Designing a minibinder against a Hyphomicrobiales helix-turn-helix protein

The target is a helix-turn-helix protein from Hyphomicrobiales, possibly one domain of a larger chain. Its site is a mostly helical patch of aromatic and polar residues, flanked by arginines.

Target sequence: MYAHYQRLDSEEVLELRREGGRYLKELREAQGLSQRQLAALVGAEYYTFISQLETGRGRIPPDRYRAWAEALAIEPSEFVRNVMRFYDPITYEILFGDRTPRAKNDEAEGKRRS

Starting minibinder, 89 residues: ESELVKQVKFLVSSFIADPDYNTADLIEDLENVFKESDSPALNASFKRVSDFLKKYGLNNRALAIKALKAFVAELEKIDAKERAASGGQ

Predicted structure:
Amino acid sequence: MYAHYQRLDSEEVLELRREGGRYLKELREAQGLSQRQLAALVGAEYYTFISQLETGRGRIPPDRYRAWAEALAIEPSEFVRNVMRFYDPITYEILFGDRTPRAKNDEAEGKRRS
Amino acid sequence: ESELVKQVKFLVSSFIADPDYNTADLIEDLENVFKESDSPALNASFKRVSDFLKKYGLNNRALAIKALKAFVAELEKIDAKERAASGGQ
Repeated sequence: MYAHYQRLDSEEVLELRREGGRYLKELREAQGLSQRQLAALVGAEYYTFISQLETGRGRIPPDRYRAWAEALAIEPSEFVRNVMRFYDPITYEILFGDRTPRAKNDEAEGKRRS
Repeated sequence: ESELVKQVKFLVSSFIADPDYNTADLIEDLENVFKESDSPALNASFKRVSDFLKKYGLNNRALAIKALKAFVAELEKIDAKERAASGGQ
């Protein structure tokens, strides 16, 4: 009865993508940038690419992370860490999450089911 | 080719390439692009495809793709005509 692979955070992934979009939008608006202005700063040919990212679709190409961080006036390593949480939450948790001991992790899962 | 048509072609190609990009979201993105359009002909073409997609394309991706390809071709023709008329060359 297990669909573990197919249930791996699909709802959480969608929510993270939307949260990432809101994060990018908030940073852009805090800098007073239109989507067109941001597209120009990061070298995106289409400003609608920015719109897609802000609604949770697509990904910032990794080779553009530094340009995005600079345009959004955020420290590059902080920006990349935040973006990784939205795009690759499993890797983020391994690298930056507080890895709970296996026994503590089992306790948390026990609360969720039995 | 006008900026509007370039943006529309990008959105349509993105929709075609990404199964997770649904028709309703595409319609919304196209609506935002067309808010900036002053061309009655381009706007009328968009209204027709938008109405069609809202009625028939929300749950039929293959049909939506066919309609959107025809829409892009129509936009390219209208845009070329308008550019020729404004250029005078």

Every structure and outcome here is computed, and none rests on a binding measurement.

In the starting model, the binder's first helix lays Q7, F10 and L11 against target Y46, Y47, T48, F49 and Q52. Binder Y21, in a loop, and D25 and D29, on the second helix, meet target R57, while binder E36 pairs with target R36. Each variant is compared with the parent sequence, meaning the best design so far.

1. Does binding get worse or better with Q7R? Prediction: Worse, most likely. Binder Q7 rests against target Y46, Y47 and T48, and hydrogen-bonds to the backbone and side chain of T48. The variant cannot be placed reliably, but arginine may be too long to keep those bonds.

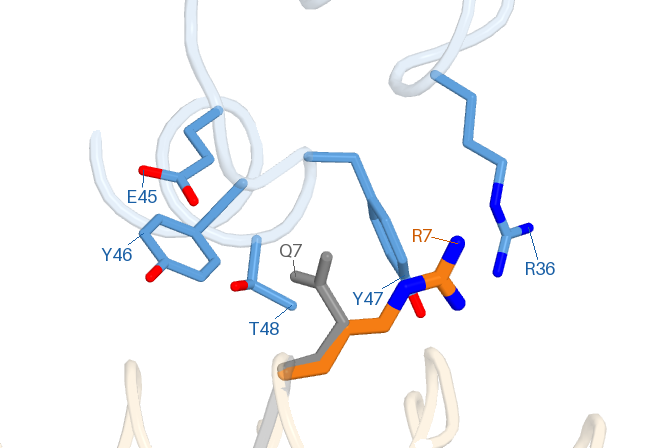
Q7R laid onto the parent's pose near target Y46, Y47 and T48, with the old side chain gray, the new one orange and target residues blue. These views use one predicted model apiece and draw its polar contacts as dashes; the text goes by what most predictions agree on, which may be fewer bonds.

2. Which binds more tightly, the Q7F variant or the parent sequence? Prediction: The parent does. A phenylalanine ring might suit target Y46 and Y47, but it cannot make glutamine's hydrogen bonds to T48. That is a plausible cost, though the new contacts are uncertain.

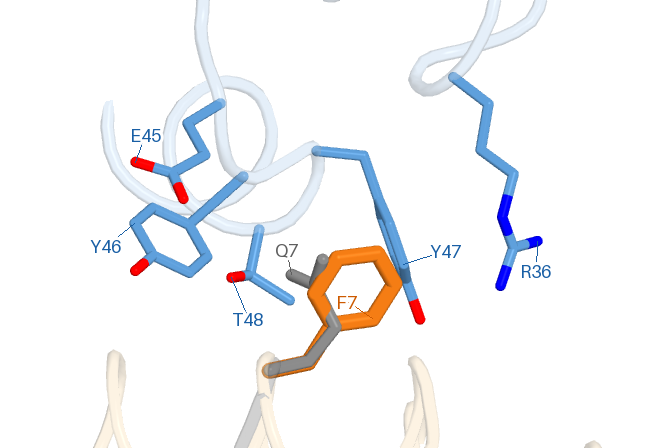
Q7F laid onto the parent's pose, beside target Y46, Y47 and T48.

3. Does D29R leave the target more firmly bound? Prediction: No, less firmly. Binder D29 forms a salt bridge with target R57. No dependable arrangement emerges for the variant, but a positive charge so near R57 would probably be repelled.

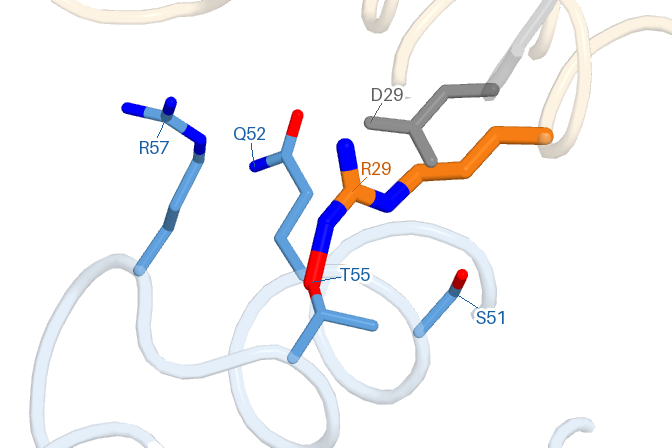
D29R with target S51, Q52, T55 and R57.

4. What happens to binding with F10Y? Prediction: It is roughly unchanged, and F10 stays. Binder F10 lies against target Y46, T48 and F49. Tyrosine keeps the aromatic ring and may pack similarly, although the model is too uncertain to show it.

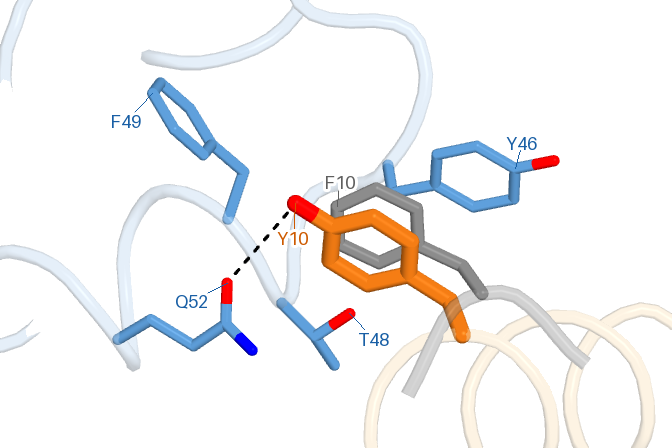
F10Y with target Y46, T48, F49 and Q52.

5. Is binding worse or better with F10M? Prediction: Probably worse. Methionine is hydrophobic too, but its flexible chain may be a poor replacement for a flat ring against target Y46 and F49. Where this variant sits is unresolved.

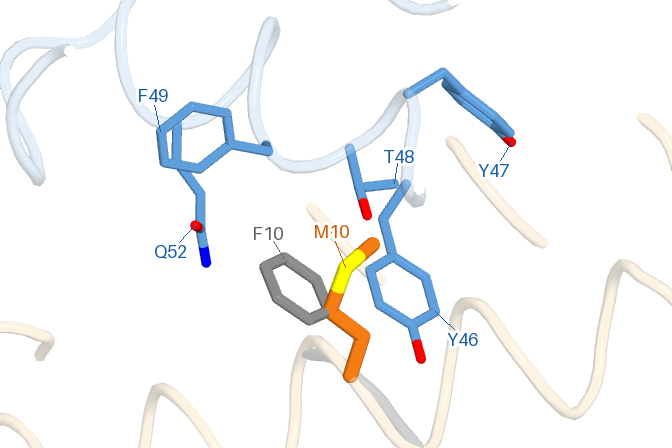
F10M overlaid on the parent's pose, near target Y46, T48 and F49.

6. Compare F10V with the parent sequence: which holds the target more tightly? Prediction: The parent sequence. Valine is short and branched, and presumably cannot cover target Y46, T48 and F49 as phenylalanine does. There is no trustworthy pose to confirm this.

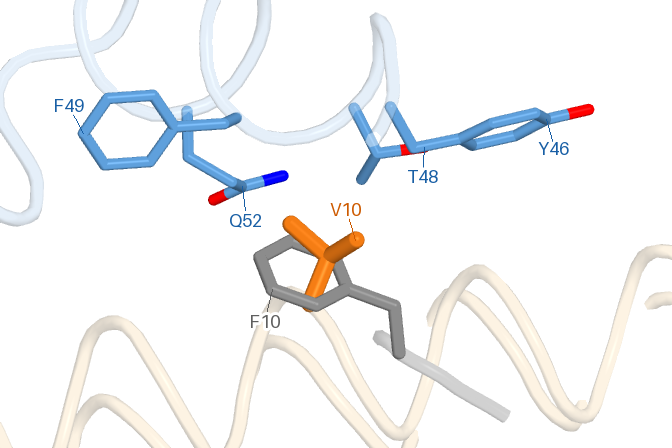
F10V with target Y46, T48, F49 and Q52.

7. Is the target held more firmly after Q7N? Prediction: Yes, far more firmly, and this variant becomes the parent sequence. Binder N7 keeps glutamine's packing and its hydrogen bonds to target T48, and also bonds to the backbone of target Y47. Nearby, binder E3 gains packing against target Y47 and R36 and a salt bridge to R36, while binder D25 stops packing against target R57. The same amide on a chain one carbon shorter seems to let the first helix settle more snugly.

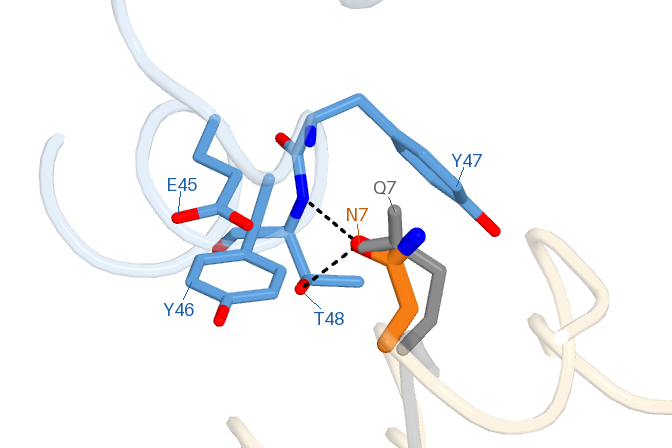
Q7N with target E45, Y46, Y47 and T48.

8. What happens if F10V is made with N7 in place? Prediction: Binding gets much weaker. The ring that meets target Y46, T48 and F49 is gone, and the binder has no clear placement. Evidently N7 cannot make up for that loss.

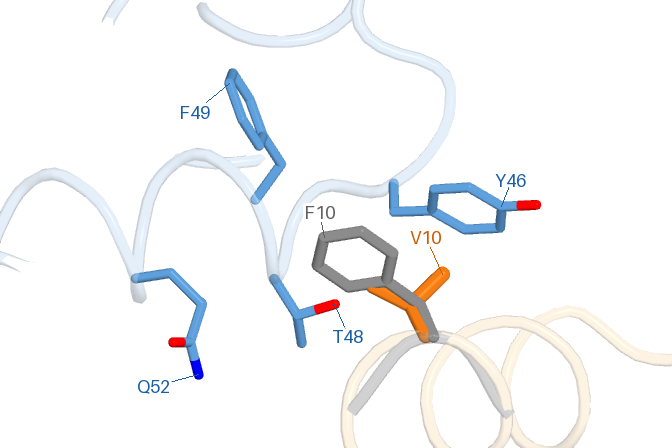
F10V laid onto the parent's pose, near target Y46, T48 and F49.

9. Does N7M make binding worse or better? Prediction: Far worse, most likely. Methionine lacks the amide with which binder N7 bonds to target Y47 and T48. The variant's geometry is uncertain, but it probably leaves those polar groups without a partner.

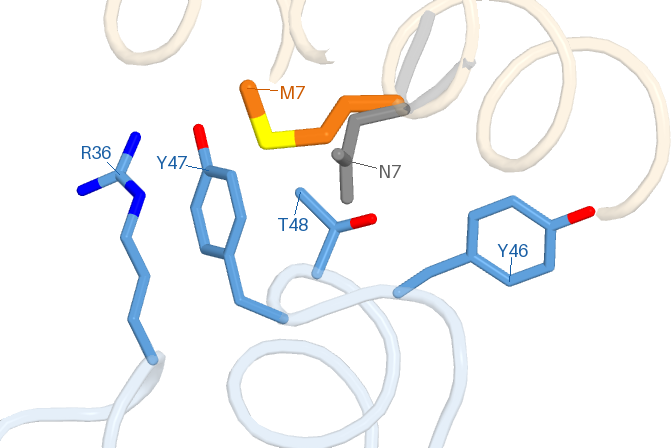
N7M overlaid on the parent's pose, with target R36, Y46, Y47 and T48.

10. Which binds more tightly, the E36Y variant or the parent sequence? Prediction: The parent, by a wide margin. Binder E36 forms a salt bridge with target R36, whereas tyrosine finds no lasting contact with the target. Binder E3 also stops packing against R36. The missing charge pair is the likeliest cause.

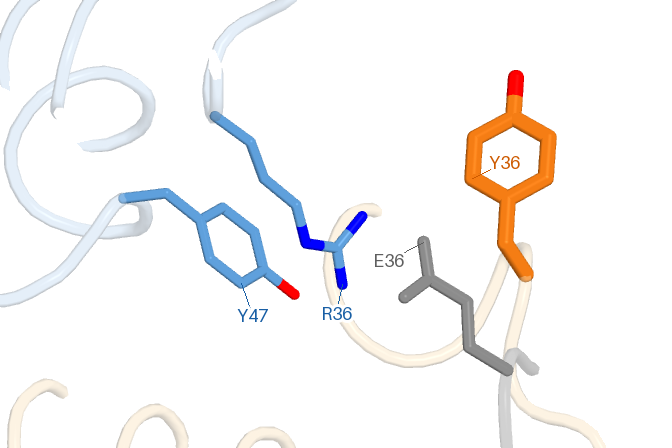
E36Y with target R36 and Y47.

11. Does N7I give a firmer hold on the target? Prediction: No, a far weaker one. Isoleucine is close to asparagine in size, but its branched, nonpolar side chain cannot hydrogen-bond to target Y47 or T48. The variant has no reliable pose, yet the result suggests that compactness alone is not enough here.

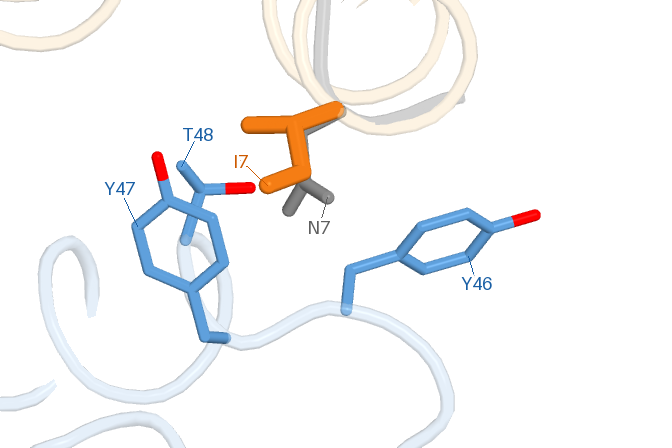
N7I laid onto the parent's pose, beside target Y46, Y47 and T48.

12. What happens to binding with D29L? Prediction: It improves, and D29L joins Q7N in the parent sequence. With N7 present, binder D29 hydrogen-bonds to target Q52 instead of pairing with R57. Leucine trades that bond for packing against target S51 and Q52, and binder E3 loses its packing against target R36. Covering this surface with a nonpolar side chain may be worth more than the bond, since aspartate is costly to draw out of water.

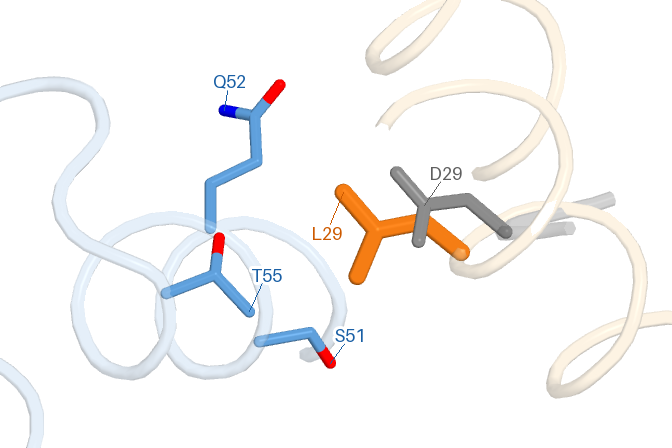
D29L with target S51, Q52 and T55.

13. Does binding get worse or better with L11Y? Prediction: Much worse, most likely. Binder L11 sits against target T48 and Q52. Tyrosine instead touches target Y46 and F49 and hydrogen-bonds to the Y46 backbone, with the binder docked differently. The larger ring probably does not fit in leucine's place, and its new contacts do not appear to compensate.

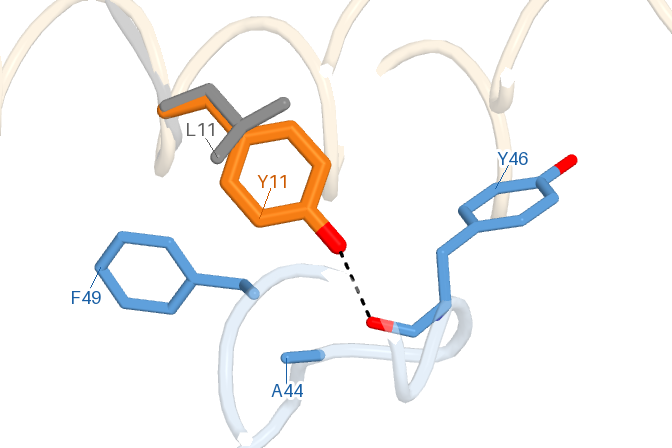
L11Y with the parent binder laid onto the variant's pose, near target A44, Y46 and F49.

14. Compare K6R with the parent sequence: which binds more tightly? Prediction: Neither; they look equivalent, so K6 is kept. At this position on the binder's first helix, lysine and arginine both lean on target Y46. Either long, positive side chain seems adequate.

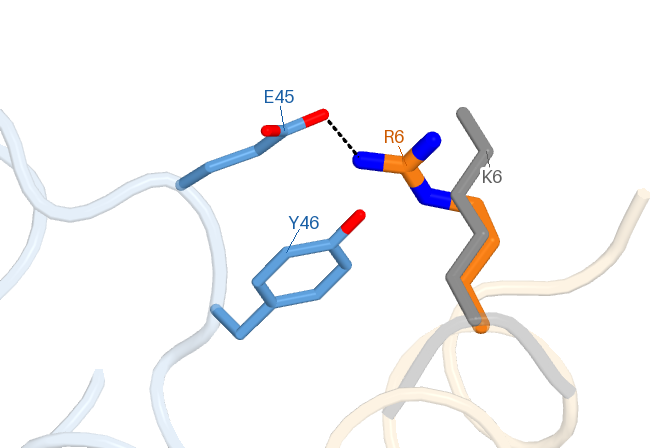
K6R with target E45 and Y46.

15. Does Y21V leave the target more firmly bound? Prediction: No, far less firmly. In the current parent, binder Y21 hydrogen-bonds to target Q52 and lies against both Q52 and R57. Valine keeps only the R57 contact. Binder F10 gains contact with Q52, but the backbone of binder D20 loses its hydrogen bond to R57. Tyrosine's reach and hydroxyl appear to anchor this loop.

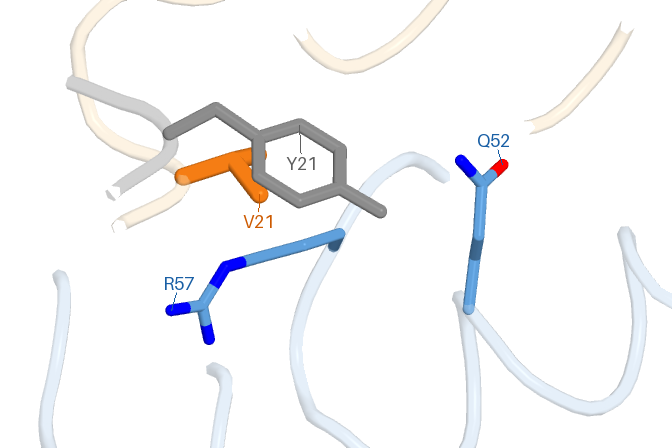
Y21V with target Q52 and R57.

16. What happens if F10Y is made with N7 and L29 in place? Prediction: Nothing really; binding is about the same, and F10 stays. Tyrosine preserves the packing against target Y46, T48 and F49 and adds a hydrogen bond to Q52. That bond may only repay the hydroxyl's lost contact with water.

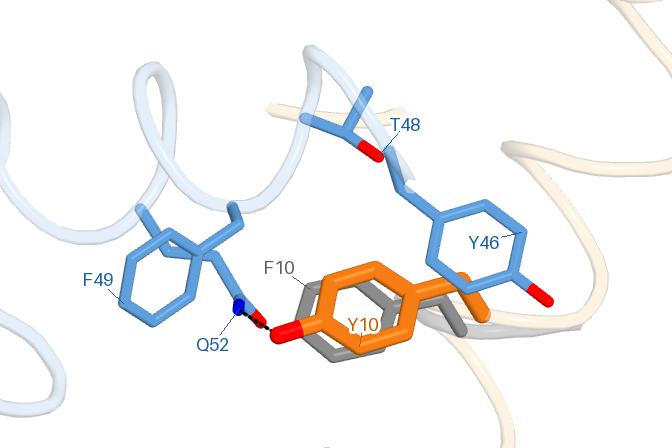
F10Y with target Y46, T48, F49 and Q52.

The best design carries the substitutions Q7N and D29L. It is predicted to bind far better than the starting minibinder, and its interface is modelled with confidence.

Final sequence: ESELVKNVKFLVSSFIADPDYNTADLIELLENVFKESDSPALNASFKRVSDFLKKYGLNNRALAIKALKAFVAELEKIDAKERAASGGQ

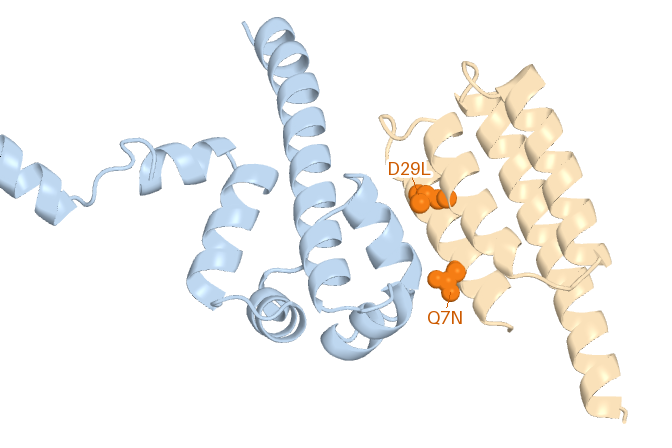
The whole final complex, with the target pale blue, the binder pale orange and the substituted side chains N7 and L29 as orange spheres.

What does this target want from a binder? The predictions favor a short amide at binder position 7, where asparagine bonds to the backbone of target Y47 and T48 and to the T48 side chain. They favor an aromatic ring at position 10, phenylalanine or tyrosine, against target Y46, T48 and F49. Around target Q52, they favor leucine at binder positions 11 and 29 and tyrosine at 21. Position 6 accepts lysine or arginine.

In the final model, acidic residues meet the flanking arginines: binder E3 and E36 pair with target R36, and binder D18 and D25 with target R57. Binder S14 also hydrogen-bonds to target Q52. Of these binder residues, only E36 is tested by a substitution.

The predictions argue against long or nonpolar side chains at position 7, losing the ring at 10, and a bulky tyrosine at 11. They also disfavor shortening Y21 to valine, placing arginine at 29, and trading the charge of E36 for tyrosine.